The target was a type II toxin-antitoxin system RelE/ParE family toxin from Pseudomonadota.

Target sequence: MKIVWTDSAKDDLINIRQYLKQSVSLQYAMKVTREVGDEVTSLIQWRSKGTYVNELEELNLSQYRQLLAGQYRIVFERGDGEIFTIHMVCHTSRNLEALLRRRILSS

Starting nanobody, numbered sequentially along the chain: DVQLQASGGGSVQAGGSLRLSCVASQNIDRFIEIGWYRQVPGSQRERVALIDIIYEYYAGSVEGRFTISRDNAKNSIYLQMNNLKPEDSAVYYCRAEGENEYWGQGTQVTVSS

Folding the sequences together gives this model.
């Protein structure tokens, strides 16, 4: 079982941490980072975890799933060979359809 | 104030190995990220390898040859550099991101053919 982070997903975390550090605190930014990381790591033990992403399931892209860590949504792809790819981390208030269009449905 | 002390540089023939160490004056769990940059005279510092709680980053030119690791008990990170090439010759700097940006002093790595 291997978890791979795309460059875009790593950038999402960097941006979230910088925003939270500036707007709340370093400690809170680190707490959120740990919560996201813990939720992703739970896939190692719970391989069936995650709900479908409705917008992608309607397109027969059922390999994509999502997790929630507090107020953050984590979109990942279940790939062949037990490779799970983390594609996006975003606040649950963000327009998911627009983000999916930019990140997953177009290159 | 945070102090970073880098060591482990030296001269080695191409194909050889070196291990860099960076010791922090406080618990490294307090940093959002920590890692290594390098600089060749006349160029800007470039990222080599970074680590945080979730993932590791490696520059494409070193991936598969360099490994970053941490030892929380010793407040340290390490860079294991294998299969060194003359192109890896540079001053290597330890950097941490926390409340502020912190840099260590450089350690010279020289790889001869």
């Amino acid at each position: 079982m291997k978890i791979v982070w795309t460059d875009s997903a790593k950038d999402d975390l960097i941006n979230i941490r910088q925003y939270l550090k500036q707007s709340v605190s370093l400690q809170y930014a680190m707490k959120v980072t740990r919560e996201v990381g813990d939720e992703v790591t739970s896939l190692i033990q719970w391989r069936s975890k995650g709900t479908y992403v409705n917008e992608l399931e309607e397109l027969n892209l059922s390999q994509y799933r999502q997790l929630l860590a507090g107020q953050y949504r984590i979109v990942f792809e279940r790939g062949d060979g037990e490779i799970f790819t983390i594609h996006m981390v975003c606040h649950t208030s963000r327009n998911l359809e627009a983000l999916l269009r930019r990140r997953i449905l177009s290159s | 104030d945070v102090q970073l002390q880098a060591s482990g540089g030296g001269s080695v023939q191409a194909g050889g190995s070196l291990r860099l160490s960076c010791v922090a004056s406080q618990n490294i769990d307090r940093f959002i990220e920590i890692g290594w940059y390098r600089q060749v005279p006349g160029s800007q510092r470039e990222r080599v390898a970074l680590i945080d709680i979730i993932y590791e980053y490696y520059a494409g030119s070193v991936e598969g040859r360099f490994t970053i690791s941490r030892d929380n008990a010793k407040n340290s990170i390490y860079l294991q550099m294998n299969n060194l090439k003359p192109e890896d010759s540079a001053v290597y700097y330890c950097r941490a991101e926390g409340e502020n940006e912190y840099w260590g002093q450089g350690t010279q790595v020289t790889v001869s053919s």

Every structure and every judgement about binding here came from computation, not from experiment.

## Trial 1: Asn100Glu

Asn100Glu introduced a negative charge into CDR3. The starting design could not be placed reliably on the target, so the asparagine's contacts were unknown. The prediction hardly changed, and the mutation was not kept. The variant's placement was also uncertain.

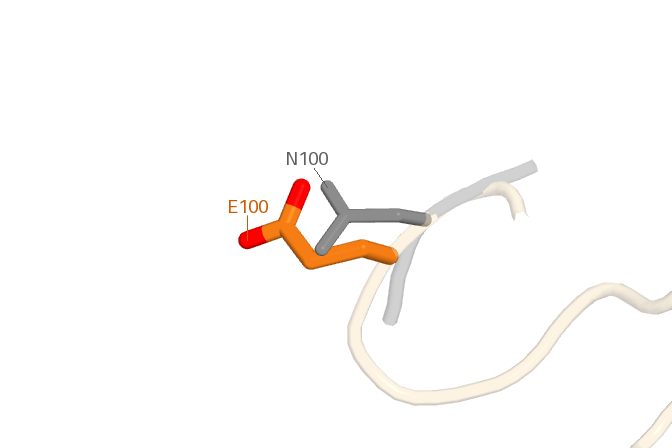
Asn100Glu, with the old side chain gray and the new one orange; target residues, blue in close-ups, are too distant to be drawn here. The close-ups each come from a single predicted structure, whose polar contacts are dashed; the discussion ignores those that don't recur across predictions.

## Trial 2: Arg30Met

Arg30Met exchanged a charged CDR1 residue with no established partners for a flexible hydrophobic one. The variant performed much like the parent in silico and was set aside. No well-defined binding mode emerged.

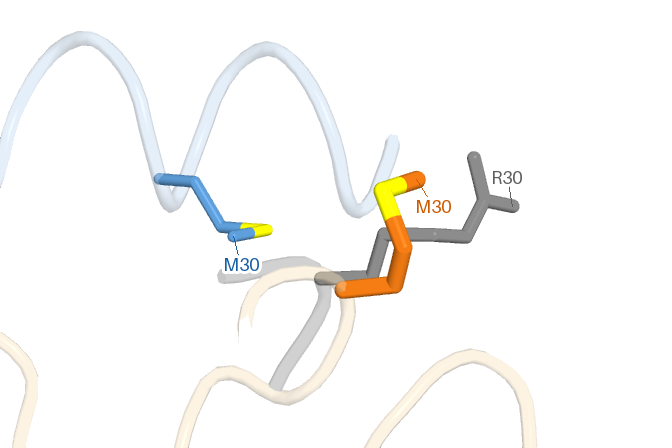
The binder's Arg30Met mutation beside the target's Met30.

## Trial 3: Glu33Asp

Glu33Asp shortened an acidic CDR1 side chain whose contacts were unresolved. The two designs came out about level, and the parent was retained. Asp33 formed a salt bridge with target Arg17, although this brought no overall advantage.

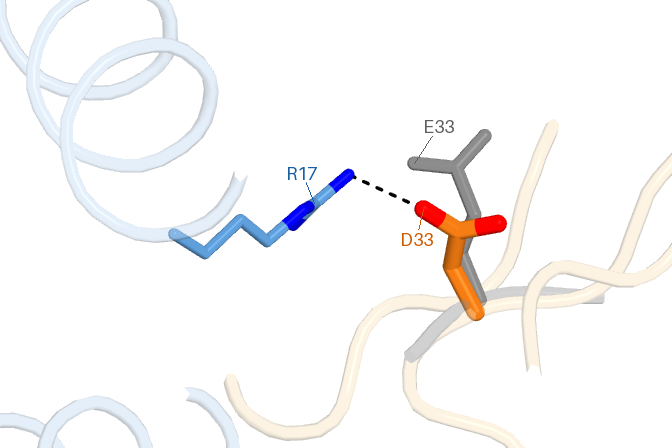
Glu33Asp with target Arg17.

## Trial 4: Ile54Lys

Ile54Lys put a long, positively charged side chain in place of a CDR2 isoleucine with no assignable contacts. By the model, the variant was less likely to bind, and it was rejected. Its position remained uncertain, so a preference for hydrophobic character here could only be surmised.

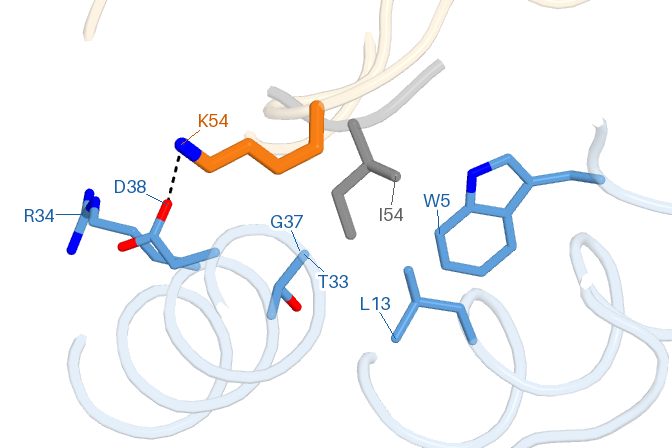
Ile54Lys with target Trp5, Leu13, Thr33, Arg34, Gly37 and Asp38.

## Trial 5: Ile54Met

Ile54Met replaced the same isoleucine, its partners still unknown, with an unbranched hydrophobic residue. The variant underperformed in silico and was dropped. It offered no dependable contacts to interpret, but the result suggested that hydrophobicity alone was insufficient and that shape mattered too.

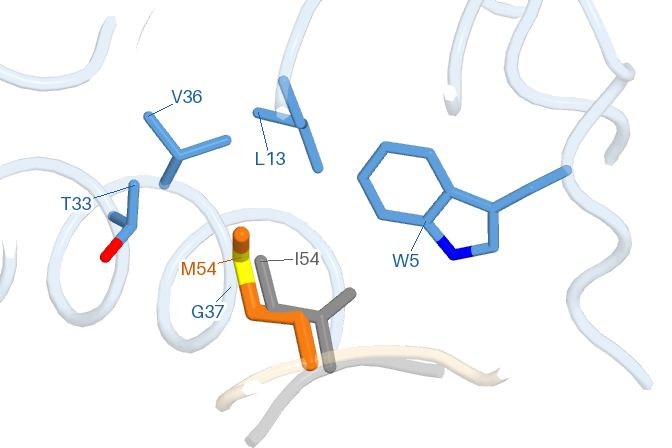
Ile54Met with target Trp5, Leu13, Thr33, Val36 and Gly37.

## Trial 6: Ile32Leu

Ile32Leu moved the branch point of a CDR1 side chain whose contacts were likewise undefined. The variant came out ahead in the prediction and became the parent. The nanobody now had a credible position, with Leu32 resting against target Leu26, Ala29 and Met30. Branching farther from the backbone probably let leucine fit this hydrophobic helical patch better.

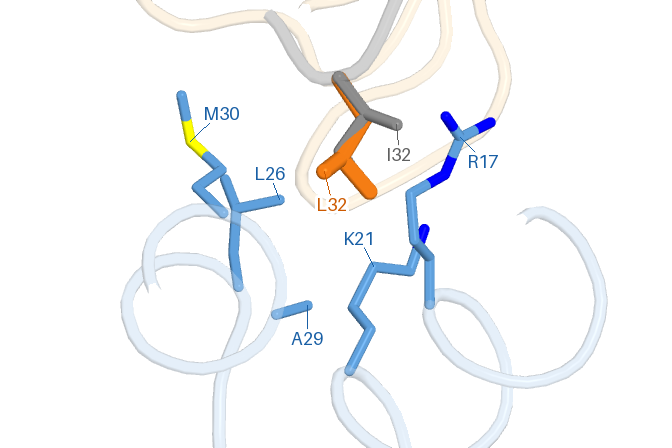
Ile32Leu with target Arg17, Lys21, Leu26, Ala29 and Met30.

## Trial 7: Gly98Tyr

Gly98Tyr added a large aromatic side chain in CDR3, where the glycine made a backbone hydrogen bond to target Lys21. The modelled interface deteriorated sharply, and glycine was retained. The variant no longer settled reliably on the target. The ring may have lacked room, or the loop may have needed a backbone conformation that glycine adopts more easily.

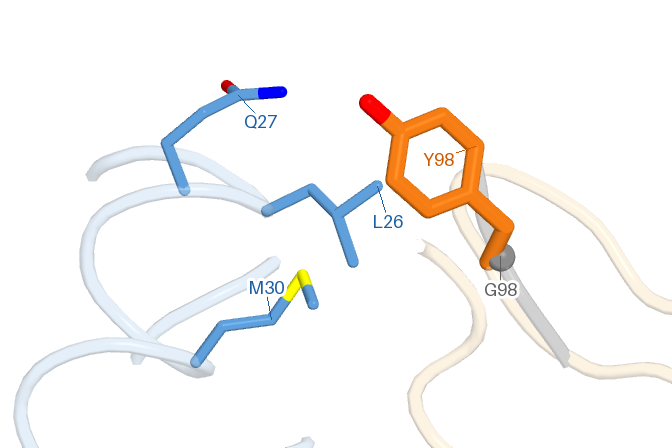
Gly98Tyr, laid onto the parent's pose, with target Leu26, Gln27 and Met30.

## Trial 8: Glu99Asp

Glu99Asp removed a methylene from a CDR3 residue that lay against target Leu26. The variant came out behind in the prediction and was discarded. Its placement was uncertain, so reduced reach toward the leucine was only a possible explanation.

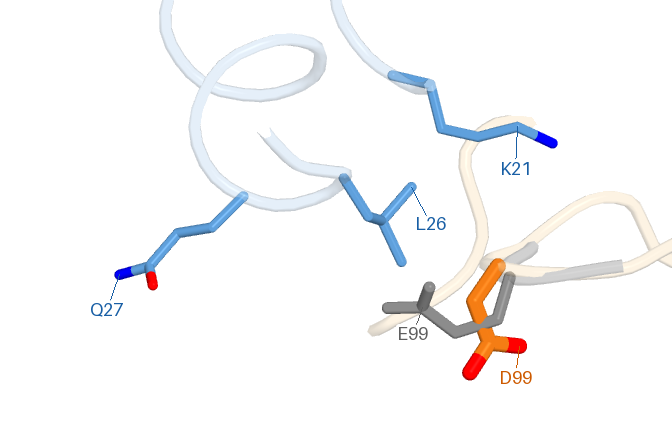
Glu99Asp with target Lys21, Leu26 and Gln27.

## Trial 9: Tyr55Phe

Tyr55Phe removed the hydroxyl from a CDR2 ring that contacted target Lys10. The modelled interface improved, and the mutation was carried forward. Phe55 kept that contact and added target Trp5, Leu13 and Ile14, suggesting that a wholly nonpolar ring sat more comfortably on this hydrophobic surface.

Elsewhere, binder Leu32 reached target Arg17, and binder Glu56 gained a backbone hydrogen bond to target Lys10. Against these gains, binder Ile53 lost contact with target Met30, and framework Glu63 approached the similarly charged target Asp7.

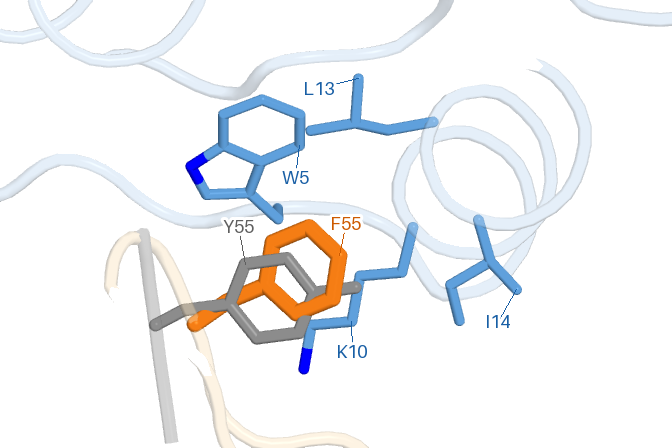
Tyr55Phe with target Trp5, Lys10, Leu13 and Ile14.

## Trial 10: Glu33Asn

Glu33Asn substituted a shorter, neutral amide for the CDR1 glutamate, which now formed a salt bridge with target Arg17. The variant underperformed in silico and was not kept. Asn33 found no consistent partner, so the missing charge pair was a likely cause.

Other contacts also shifted. Binder Ile53 lost target Arg34, contact with target Leu13 passed from binder Phe55 to Ile54, and binder Glu63 was no longer close to target Asp7.

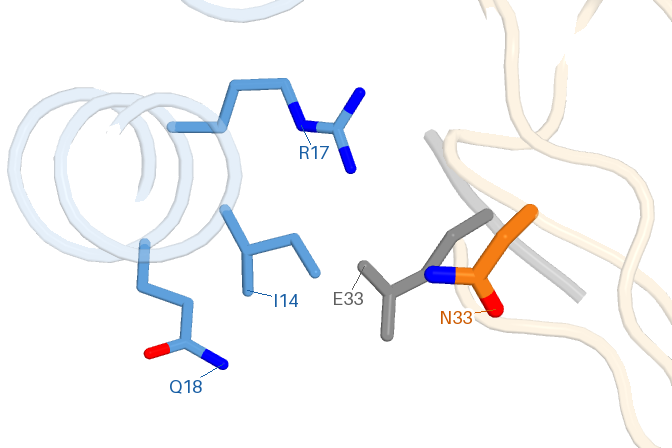
Glu33Asn with target Ile14, Arg17 and Gln18.

## Trial 11: Asp52Ala

Asp52Ala truncated a CDR2 aspartate that both leaned on target Arg17 and formed a salt bridge with it. By the model, the variant was about as likely to bind as the parent, which stayed in place.

Ala52 made no persistent contact. Binder Ile53 traded target Arg34 for Met30, binder Ile54 gained target Leu13, and binder Glu63 parted from target Asp7. These shifts may have offset the loss, or binder Glu33 may have sufficed to pair with the arginine.

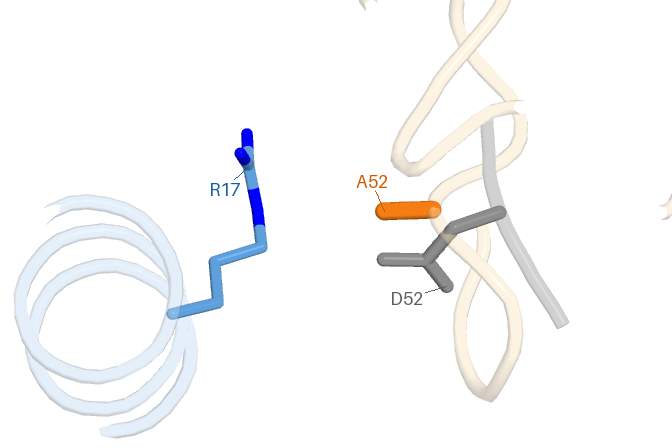
Asp52Ala with target Arg17.

## Trial 12: Leu50Ile

Leu50Ile altered the branching of a CDR2 residue that only grazed target Ile14 and Arg17. The prediction was essentially unchanged, and leucine was retained. Ile50 made fuller contact with target Ile14, but the difference was apparently too small to matter.

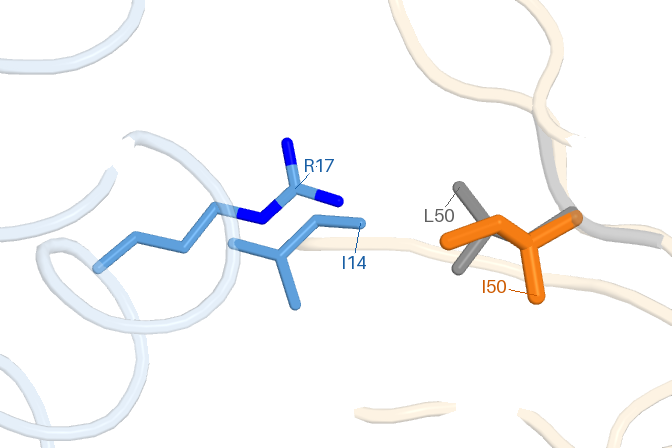
Leu50Ile with target Ile14 and Arg17.

## Trial 13: Ile53Phe

Ile53Phe introduced an aromatic ring at a CDR2 position that rested on target Thr33 and Arg34. The variant outperformed the parent in silico and replaced it. Phe53 touched the same residues, so new partners did not explain the gain. Its broad face may have covered the threonine and the long arginine side chain more effectively.

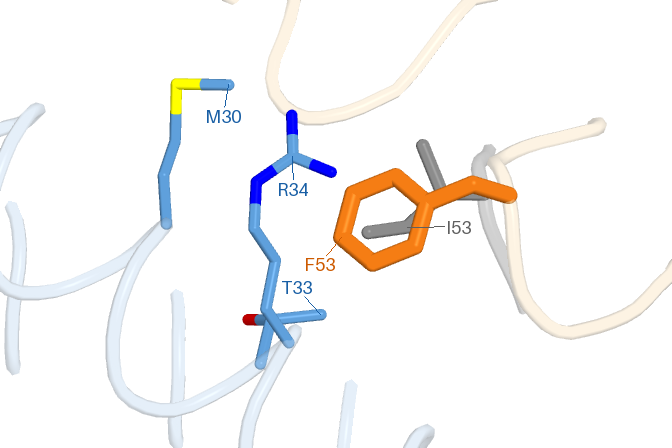
Ile53Phe with target Met30, Thr33 and Arg34.

## Trial 14: Asn100Glu

Asn100Glu was tried again in the current parent, where the asparagine brushed target Lys21. The modelled interface held steady, and the mutation was not adopted. Glu100 made equally marginal contact, so the added charge apparently found no productive pairing with the lysine.

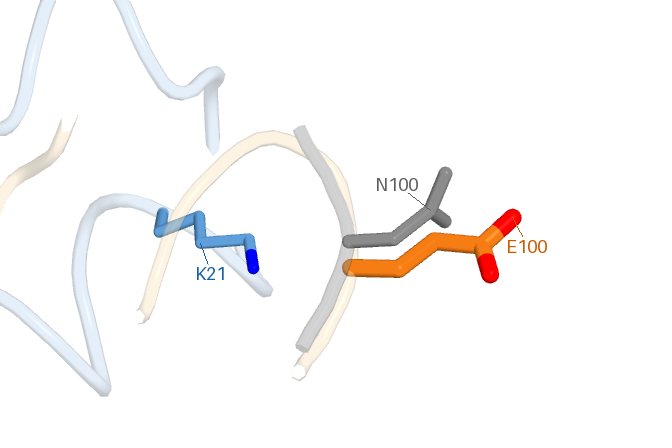
Asn100Glu with target Lys21.

## Trial 15: Glu99Asp

Glu99Asp was also repeated, with the glutamate now contacting target Leu26 and making a backbone hydrogen bond to target Lys21. The variant came out roughly even, leaving the parent unchanged. Asp99 preserved the hydrogen bond but lost the leucine contact. The same mutation had been detrimental in trial 8, so the intervening CDR2 changes may have made that contact less important.

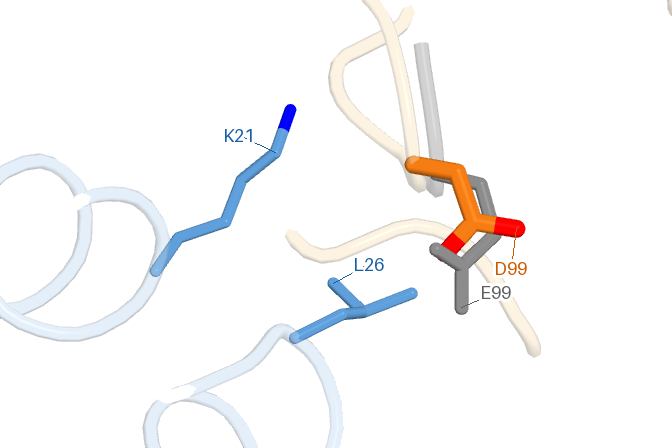
Glu99Asp with target Lys21 and Leu26.

## Trial 16: Phe55Tyr

Phe55Tyr returned the hydroxyl to the ring lying among target Trp5, Lys10, Leu13 and Ile14. The variant was far less likely to bind, by the model, and was rejected. It had no reliable binding mode. Together with trial 9, this suggested that the largely nonpolar site accommodated a hydroxyl poorly, whether through crowding or the cost of burying a polar group.

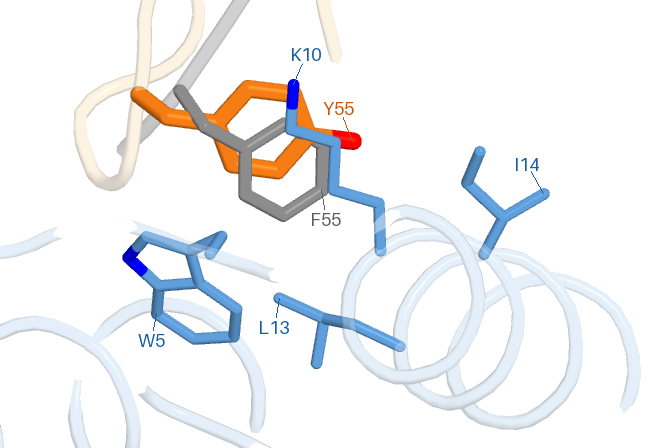
Phe55Tyr with target Trp5, Lys10, Leu13 and Ile14.

## Trial 17: Asp52Gln

Asp52Gln placed a longer, neutral side chain where the aspartate formed a salt bridge with target Arg17. The variant fell far behind in the prediction and was discarded.

Gln52 lay against target Ile14 instead, and binder Glu33 also lost its bridge to the arginine. Binder Phe53 lost target Arg34. Binder Leu32 left target Ala29, gaining contact with target Lys21 and Leu26 and a backbone hydrogen bond to Arg17. Since alanine had been tolerated, removing the charge was not a sufficient explanation. More probably, the bulkier glutamine disturbed its neighbours and left the arginine without either acidic partner.

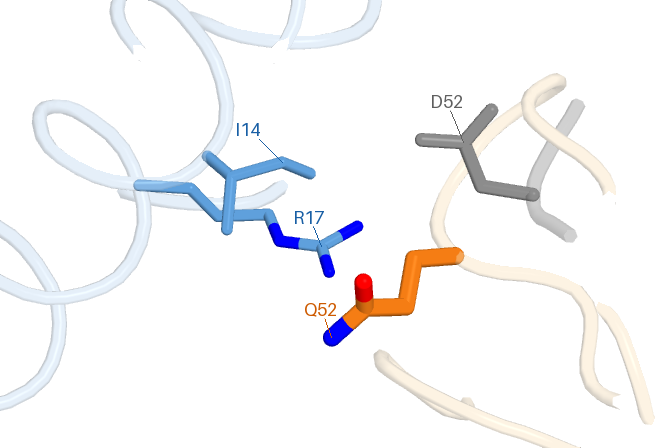
Asp52Gln with target Ile14 and Arg17.

## Trial 18: Tyr57Ser

Tyr57Ser exchanged a CDR2 ring that leaned on target Lys10 for a small polar side chain. The modelled interface improved, and the variant became the parent. Ser57 scarcely reached the lysine, so the contacts did not account for the result. Removing the ring may have eased crowding beside the target helix.

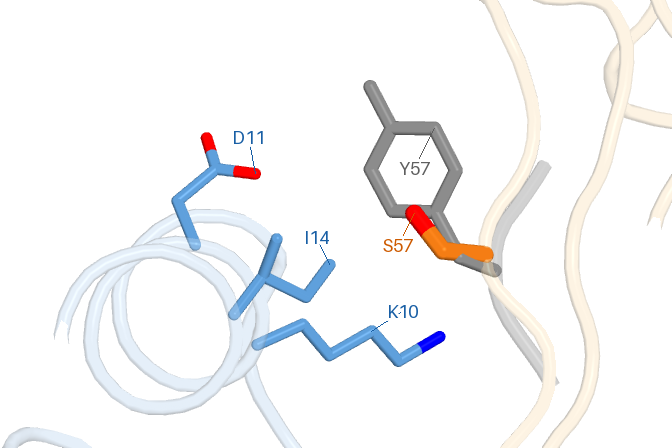
Tyr57Ser with target Lys10, Asp11 and Ile14.

## Trial 19: Ile54Leu

Ile54Leu shifted the branch of a CDR2 side chain that touched target Trp5, Thr33 and Gly37. The variant underperformed in silico, and isoleucine was retained. Leu54 kept the tryptophan and glycine contacts but lost the threonine. As lysine and methionine had also fared worse in the starting design, the site seemed to prefer isoleucine's branch close to the backbone.

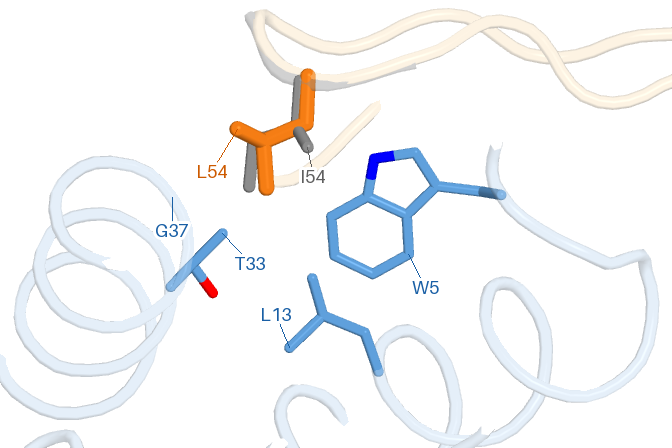
Ile54Leu with target Trp5, Leu13, Thr33 and Gly37.

## The final design

The best design was the variant from trial 18, which carried Ile32Leu, Ile53Phe, Tyr55Phe and Tyr57Ser. It came out far ahead of the starting nanobody in the prediction, and its interface was modelled with confidence.

Final sequence: DVQLQASGGGSVQAGGSLRLSCVASQNIDRFLEIGWYRQVPGSQRERVALIDFIFESYAGSVEGRFTISRDNAKNSIYLQMNNLKPEDSAVYYCRAEGENEYWGQGTQVTVSS

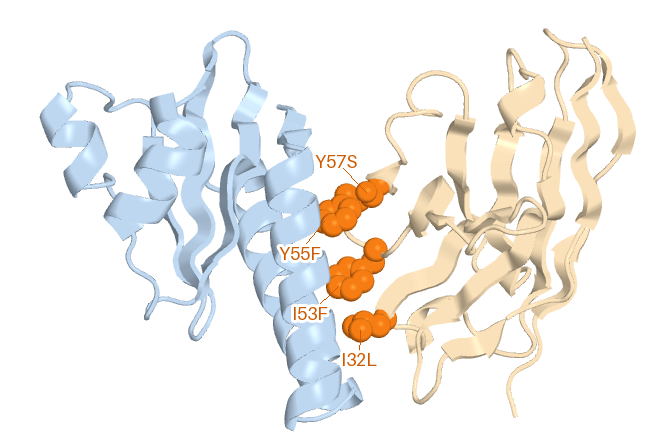
The final complex, with the target pale blue, the binder pale orange and the side chains that differ from the start as orange spheres.

## What the predictions favored

The predictions favored closely fitted hydrophobic side chains in CDR1 and CDR2. Binder Leu32 covered target Leu26, Ala29 and Met30 and also touched Arg17 and Lys21. Binder Phe53 lay over target Thr33 and Arg34, and binder Ile54 met target Trp5, Thr33 and Gly37. Binder Phe55 occupied the surface formed by target Trp5, Lys10, Leu13 and Ile14. Shape counted as well as hydrophobicity, since leucine was preferred to isoleucine at position 32 and the reverse held at 54. At position 57, small serine was preferred to tyrosine despite making less contact.

Around this core, the favored design supplied partners for the target's basic residues. Binder Glu33 and Asp52 formed salt bridges with target Arg17, with the acid at 33 appearing the harder to spare. Target Lys21 received a salt bridge from binder Glu97, which was never mutated, and a backbone hydrogen bond from binder Gly98. Binder Glu56 made a backbone hydrogen bond to target Lys10, while binder Glu99 rested on target Leu26 and hydrogen-bonded to Gln27. Framework Glu63 remained near target Asp7, a possible repulsion that was not tested directly.

In the binder, the predictions weighed most heavily against a ring hydroxyl at position 55, tyrosine in place of Gly98 and glutamine at 52. They also disfavored asparagine at 33 and every replacement tried for Ile54, while shortening Glu99 was at best neutral.